The target is the bacterial oxidative damage protection protein.

Target sequence: MPEADPNRLVHCKKLDRELPGLAKPPFPTDLGKFVYENVSKEAWDLWLQESVRYINTYRVDLSSREGTEFMMKQLRIWLGLEEGEQAATAWTPPEE

Starting nanobody, numbered sequentially along the chain: EVQLVESGGRLVRTGGSLRLSCAASGFTSDYVIIGWFRQAPGKEREVVAAILVINDRTTHASFVKGRFTISRDNAKNTVYLQMNSLKPEDTAVYYCAATYLGSWGSYGDYDYWGQGTQVTVSS

All structures and binding outcomes here are computational estimates, and none has been measured.

Problem: Determine whether the R57N+S106N variant retains, exceeds or falls short of the starting design's predicted binding.

Solution: It is predicted to fall far short. Binder Arg57 rests against target Arg59 despite their like charges, while binder Ser106 grazes target Thr68. Asparagine removes that repulsion, yet the variant cannot be placed reliably, and neither replacement can be blamed alone. The start remains the working design.

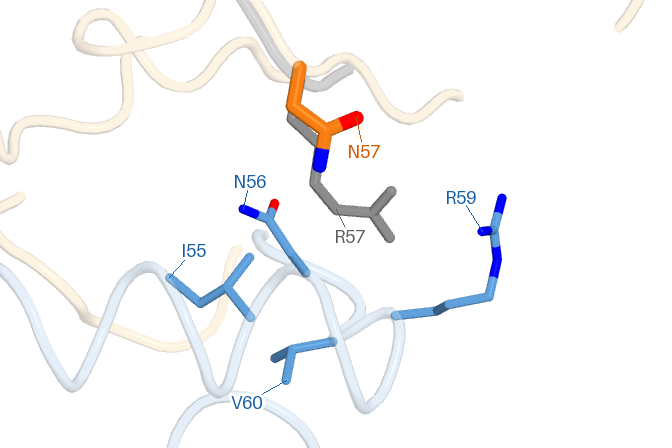
R57N overlaid on the earlier pose near target Asn56 and Arg59, with the old side chain gray, the new orange and target residues blue. Throughout, dashed lines are the polar contacts of just the one model drawn; some don't hold up in repeat predictions, and the text doesn't count them.

Problem: Does Y31W+Y100R damage the interface?

Solution: Yes, binding is expected to suffer greatly. Both binder tyrosines touch target Met1, and Tyr31 also meets target Leu48, Gln49 and Val52. No dependable complex emerges; added bulk or charge may suit this largely nonpolar patch poorly.

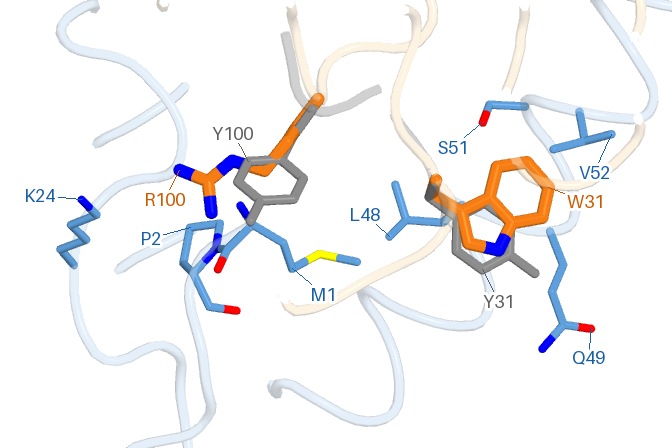
Y31W+Y100R overlaid on the earlier pose near target Met1, Leu48 and Val52.

Problem: Does predicted binding get worse or better with R57N+Y100F?

Solution: Much worse, most likely. Phenylalanine keeps the ring that meets target Met1, while asparagine shortens the side chain facing target Arg59. The binding geometry becomes uncertain. R57N is again a suspect, but is not isolated.

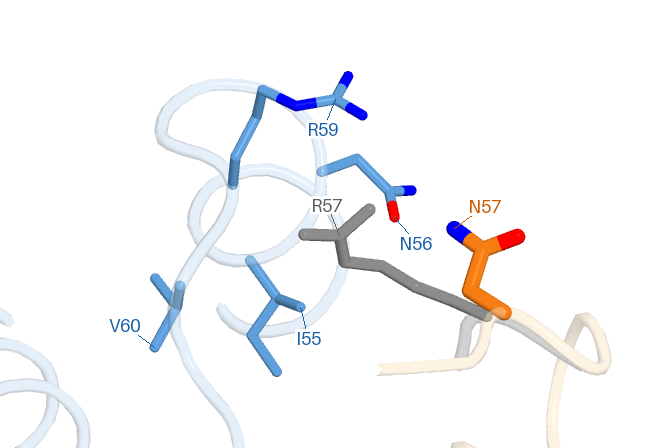
R57N overlaid on the earlier pose near target Ile55 and Arg59.

Problem: Does the Y31E+G102S variant lose predicted affinity?

Solution: No, it is expected to gain affinity. Of the tyrosine's contacts, binder Glu31 keeps only target Leu48. Binder Ser102 touches target Pro2 and makes a backbone hydrogen bond to target Trp44, which the glycine only brushed.

Elsewhere, binder Ala50 gains a backbone hydrogen bond to target Ser63, binder Leu101 shifts from target Ser51 to Leu48, and binder Leu52 and Ile54 leave target Val52. The nanobody may be settling into a better position, though neither replacement earns sole credit. Both enter the working design.

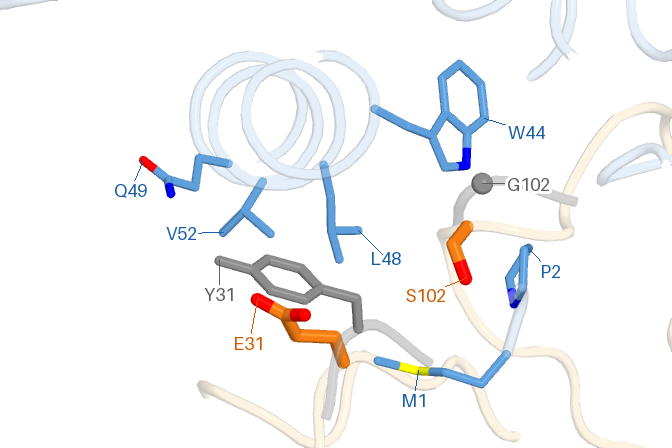
Y31E+G102S with target Pro2, Trp44, Leu48 and Val52.

Problem: Is Y107G worth synthesizing, judging by its predicted binding?

Solution: No, it is expected to bind far worse. Binder Tyr107 lies against target Ser64 and Arg65. Glycine removes the whole side chain and no credible pose remains, suggesting that the ring helps anchor the nanobody.

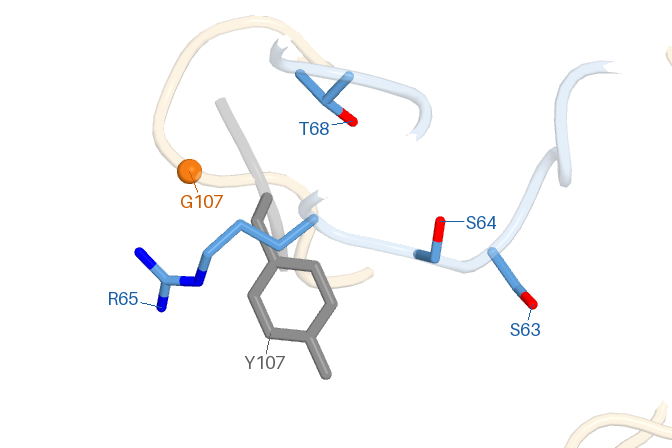
Y107G with target Ser64 and Arg65.

Problem: Is modelled binding lost with G105D?

Solution: Yes, predicted binding declines sharply. Binder Gly105 only skims target Phe27 and Met72, and the variant has no reliable placement. The site may lack room for a side chain, particularly a charged one, or the loop may need glycine's flexibility.

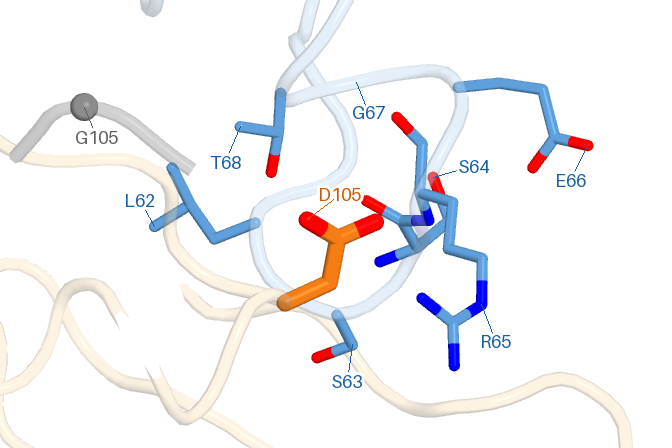
G105D overlaid on the earlier pose near target Leu62, Arg65 and Thr68.

Problem: Determine whether W104M+G105L retains, exceeds or falls short of the working design's predicted binding.

Solution: It is expected to fall far short. Binder Trp104 nestles against target Leu62, Thr68 and Met71. Methionine lacks its broad, rigid ring, and leucine may crowd the loop. Without a trustworthy structure, either explanation remains possible.

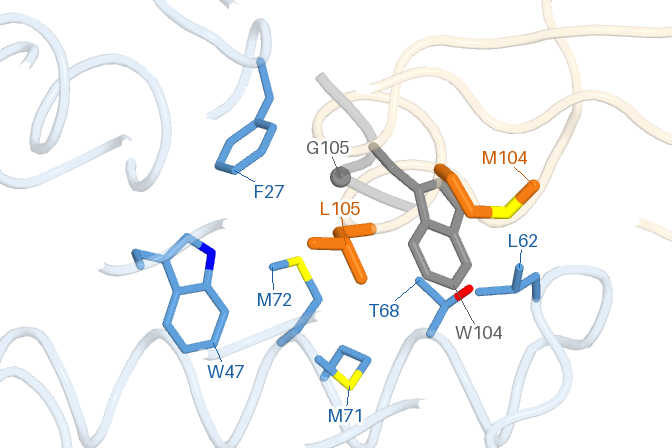
W104M+G105L with target Phe27, Leu62, Thr68 and Met71.

Problem: Does S102D damage the interface?

Solution: No, computed binding holds about level. Binder Asp102 trades the contact with target Pro2 and the hydrogen bond to target Trp44 for packing against target Met1, Trp44 and Leu48. Binder Leu101 regains target Ser51. Gains and losses seem to cancel, and the working design keeps serine.

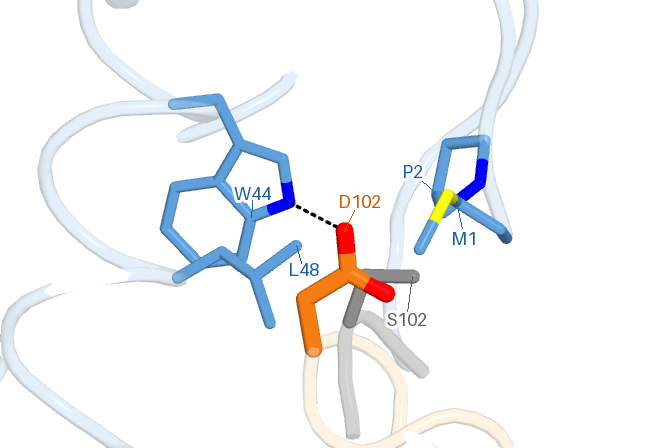
S102D with target Met1, Pro2, Trp44 and Leu48.

Problem: Does predicted binding get worse or better with S29W+A50Q?

Solution: Far worse, most likely. Binder Ser29 touches target Met1, while binder Ala50 sits against target Leu62 and hydrogen-bonds to Ser63. Both replacements add bulk where small residues fit, so crowding is plausible, although no firm pose confirms it.

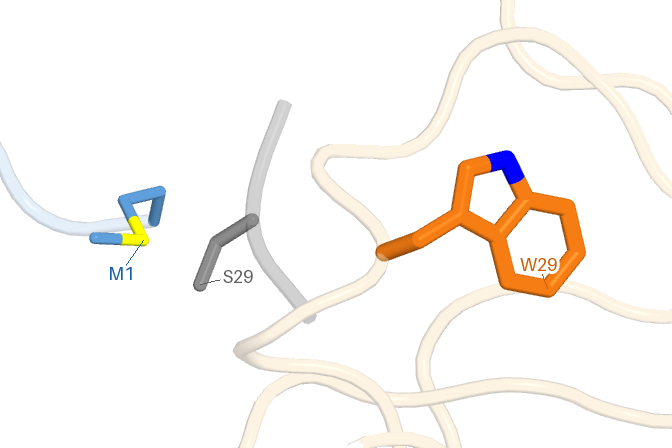
S29W overlaid on the earlier pose near target Met1.

Problem: Does L52K+Y110F lose computed affinity?

Solution: Yes, a large loss is predicted. Binder Leu52 makes a hydrophobic contact with target Ile55, whereas binder Tyr110 scarcely reaches target Leu62. Placing lysine's charge against isoleucine could be costly, but the structure is uncertain and the two effects cannot be separated.

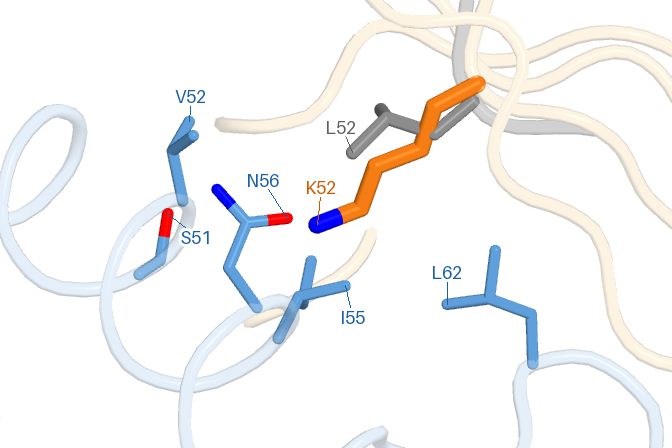
L52K overlaid on the earlier pose near target Val52, Ile55 and Leu62.

Problem: Is R57Y worth synthesizing, judging by its predicted binding?

Solution: Yes, it is expected to bind better. In the working design, binder Arg57 touches target Arg59 and hydrogen-bonds to its backbone, bringing two positive charges together. Tyrosine keeps that bond, adds another to the backbone of target Val60, and lies against target Ile55, Arg59, Val60 and Leu62. Relief of repulsion and broader packing probably both help. R57Y is carried forward.

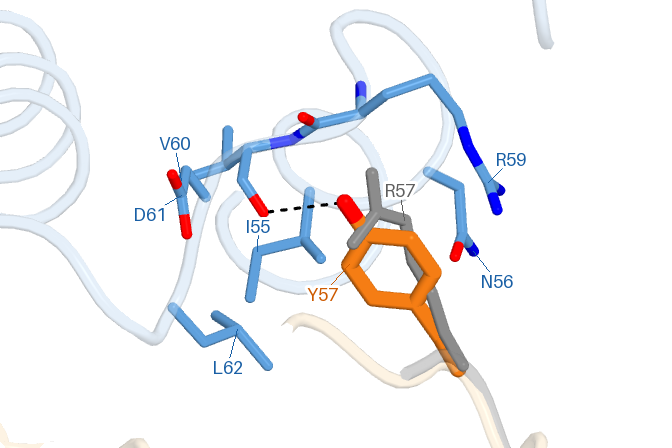
R57Y with target Ile55, Arg59, Val60 and Leu62.

Problem: Is modelled binding lost with Y57Q+G105F?

Solution: Yes, computed binding drops steeply. Binder Gln57 touches and hydrogen-bonds to only target Ile55, giving up tyrosine's hold on the adjoining loop. Binder Phe105 reaches target Trp47, Ser51 and Met71, and binder Ile54 and Trp104 gain contacts. However, the salt bridge from binder Glu44 to target Arg65 disappears, as do hydrogen bonds from binder Ala50 and Asn55 to target Ser63 and Asn56. The new packing apparently cannot compensate.

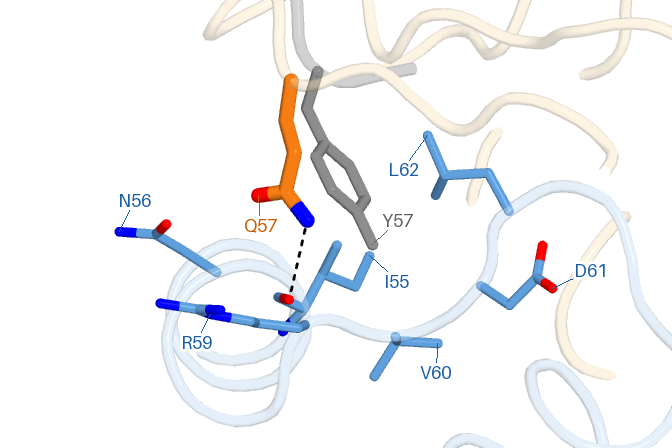
Y57Q with target Ile55, Arg59 and Val60.

Problem: Determine whether S29D retains, exceeds or falls short of the working design's computed binding.

Solution: It falls far short in the prediction. Binder Asp29 nearly loses serine's contact with target Met1, and binder Tyr100 stops packing there too. The more distant links from binder Glu44 and Ala50 to target Arg65 and Ser63 also vanish, suggesting a shift across the interface.

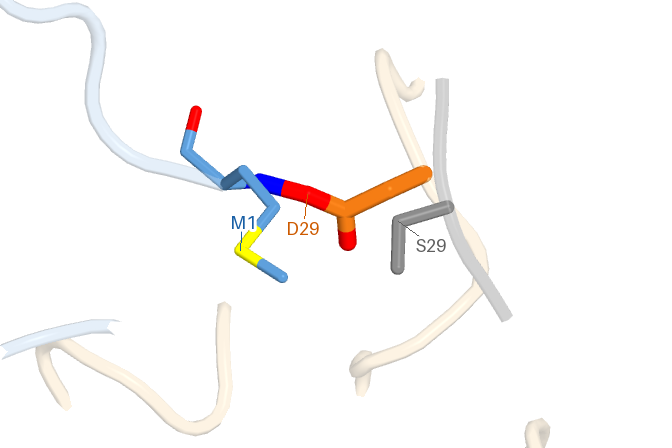
S29D with target Met1.

Problem: Does S102W+S106N damage the interface?

Solution: Yes, binding is predicted to suffer badly. Binder Trp102 keeps serine's contacts and adds target Met1 and Leu48, while binder Asn106, like serine, hardly meets target Thr68. Binder Tyr100 loses target Met1, but the contacts do not explain so large a decline.

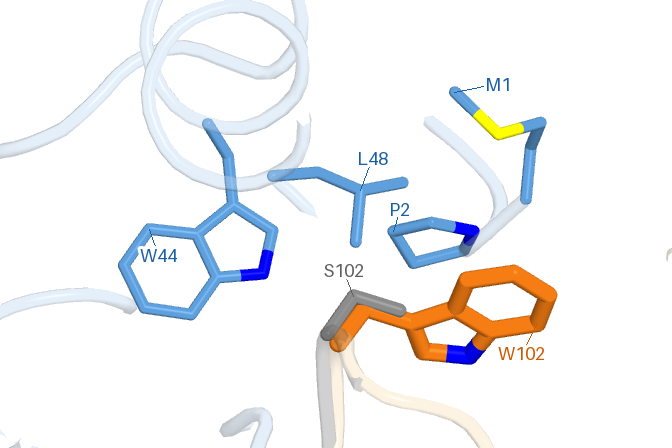
S102W with target Met1, Pro2, Trp44 and Leu48.

Problem: Does predicted binding get worse or better with Y100K+L101H?

Solution: Much worse, most likely. Binder Tyr100 covers target Met1, and binder Leu101 meets target Leu48 and Ile55. The variant yields no convincing complex, perhaps because more polar side chains now face these hydrophobic partners.

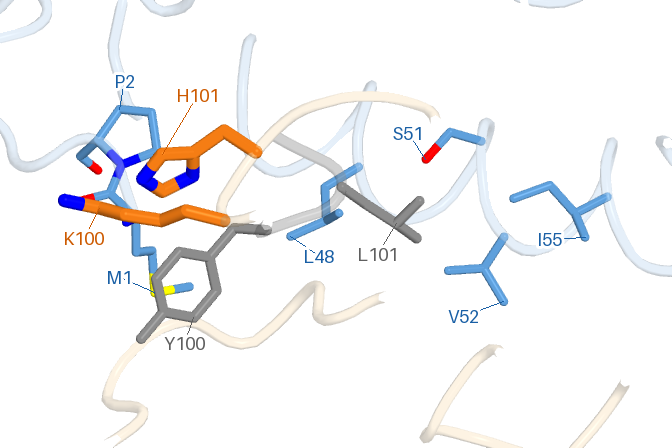
Y100K+L101H overlaid on the earlier pose near target Met1, Leu48 and Ile55.

Problem: Does S102G+S103Y lose predicted affinity?

Solution: No, it is expected to gain affinity. Binder Ser103 only grazes the target, whereas Tyr103 rests against target Met1, Pro2, Lys24 and Pro26 and hydrogen-bonds to the Met1 backbone. Binder Gly102 gives up target Pro2 but keeps the backbone bond to target Trp44, which needs no side chain. Aromatic rings pair well with proline, making tyrosine a plausible contributor, though it is not tested alone. Both replacements are kept.

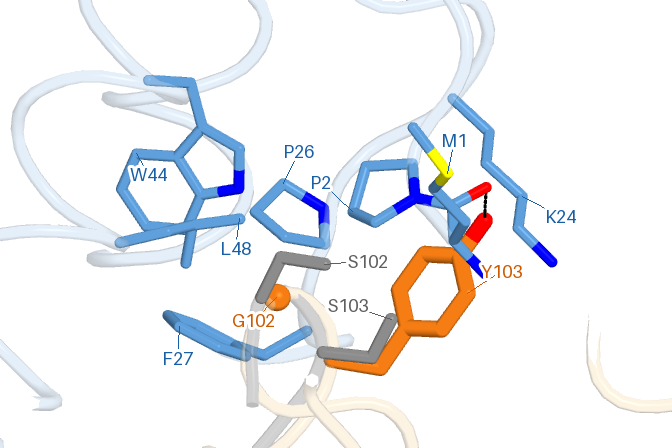
S102G+S103Y with target Met1, Pro2, Lys24, Pro26 and Trp44.

Problem: Is T28Y+Y57W worth synthesizing, judging by its predicted binding?

Solution: No, it is expected to bind far worse. Binder Thr28 only brushes target Met1, while binder Tyr57 hydrogen-bonds to the backbones of target Arg59 and Val60. Tryptophan is larger and lacks the hydroxyl, so it may fit poorly. With no reliable pose, T28Y could also be responsible.

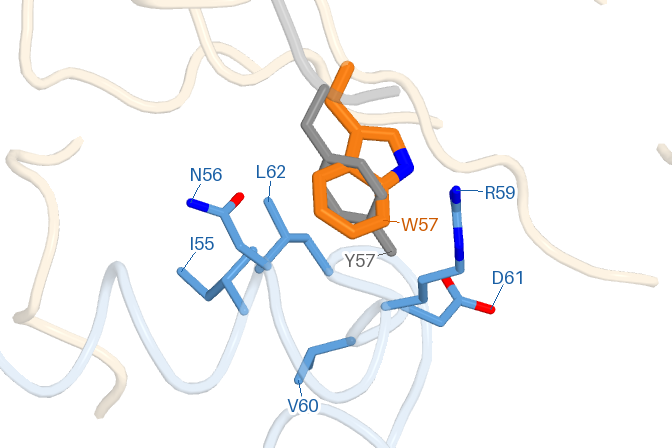
Y57W overlaid on the earlier pose near target Arg59, Val60 and Leu62.

Problem: Is modelled binding lost with Y57I+G105I?

Solution: Yes, predicted binding declines greatly. At binder position 57, isoleucine's side chain cannot hydrogen-bond to target Arg59 or Val60. At position 105, its branching may strain the loop near target Phe27, Thr68 and Met72. The model is too uncertain to distinguish these causes.

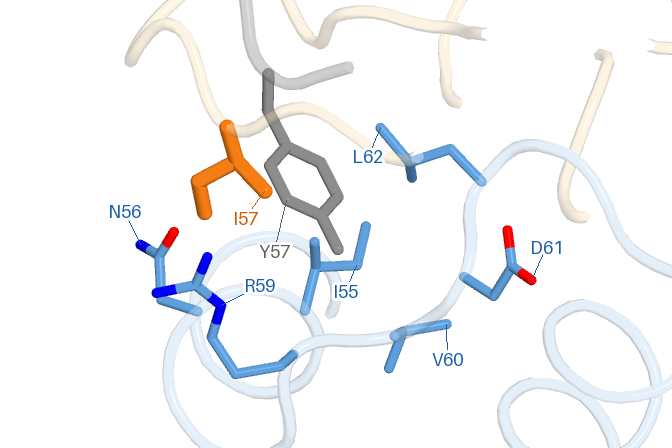
Y57I overlaid on the earlier pose near target Ile55, Arg59 and Val60.

The best design overall is Y31E+R57Y+S103Y, with position 102 back to glycine. It is predicted to bind far better than the start, through a confidently modelled interface.

Final sequence: EVQLVESGGRLVRTGGSLRLSCAASGFTSDEVIIGWFRQAPGKEREVVAAILVINDYTTHASFVKGRFTISRDNAKNTVYLQMNSLKPEDTAVYYCAATYLGYWGSYGDYDYWGQGTQVTVSS

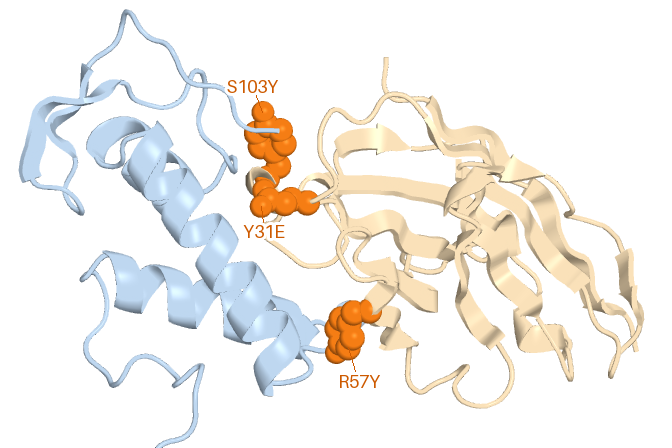
The whole final complex, with the target pale blue, the binder pale orange and side chains that differ from the start as orange spheres.

The predictions favor aromatic side chains at several sites. Binder Tyr57 combines packing with hydrogen bonds to the target backbone at Arg59 and Val60, and binder Tyr103 covers target Met1, Pro2, Lys24 and Pro26. Binder Trp104 meets target Leu62, Thr68 and Met71, and binder Tyr107 lies against target Ser64 and Arg65. Single replacements support Tyr57 and Tyr107 most directly.

Around these, the favored binder keeps nonpolar Ile33 and Ala50 against target Leu62, its Leu52 against target Ile55, and its Tyr100 against target Met1. Polar links join binder Glu44 to target Arg65, binder Asn55 to target Asn56, binder Ala50 and Thr59 to target Ser63, and the backbone of a small binder residue at 102 to target Trp44.

The predictions disfavor a positive charge at binder position 57, aspartate at 29, loss of the ring at 107 and every tested departure from Gly105. Paired replacements also caution, less directly, against charged or polar residues at 52, 100 and 101. Extra contacts appear to be of little use when they cost the existing ones.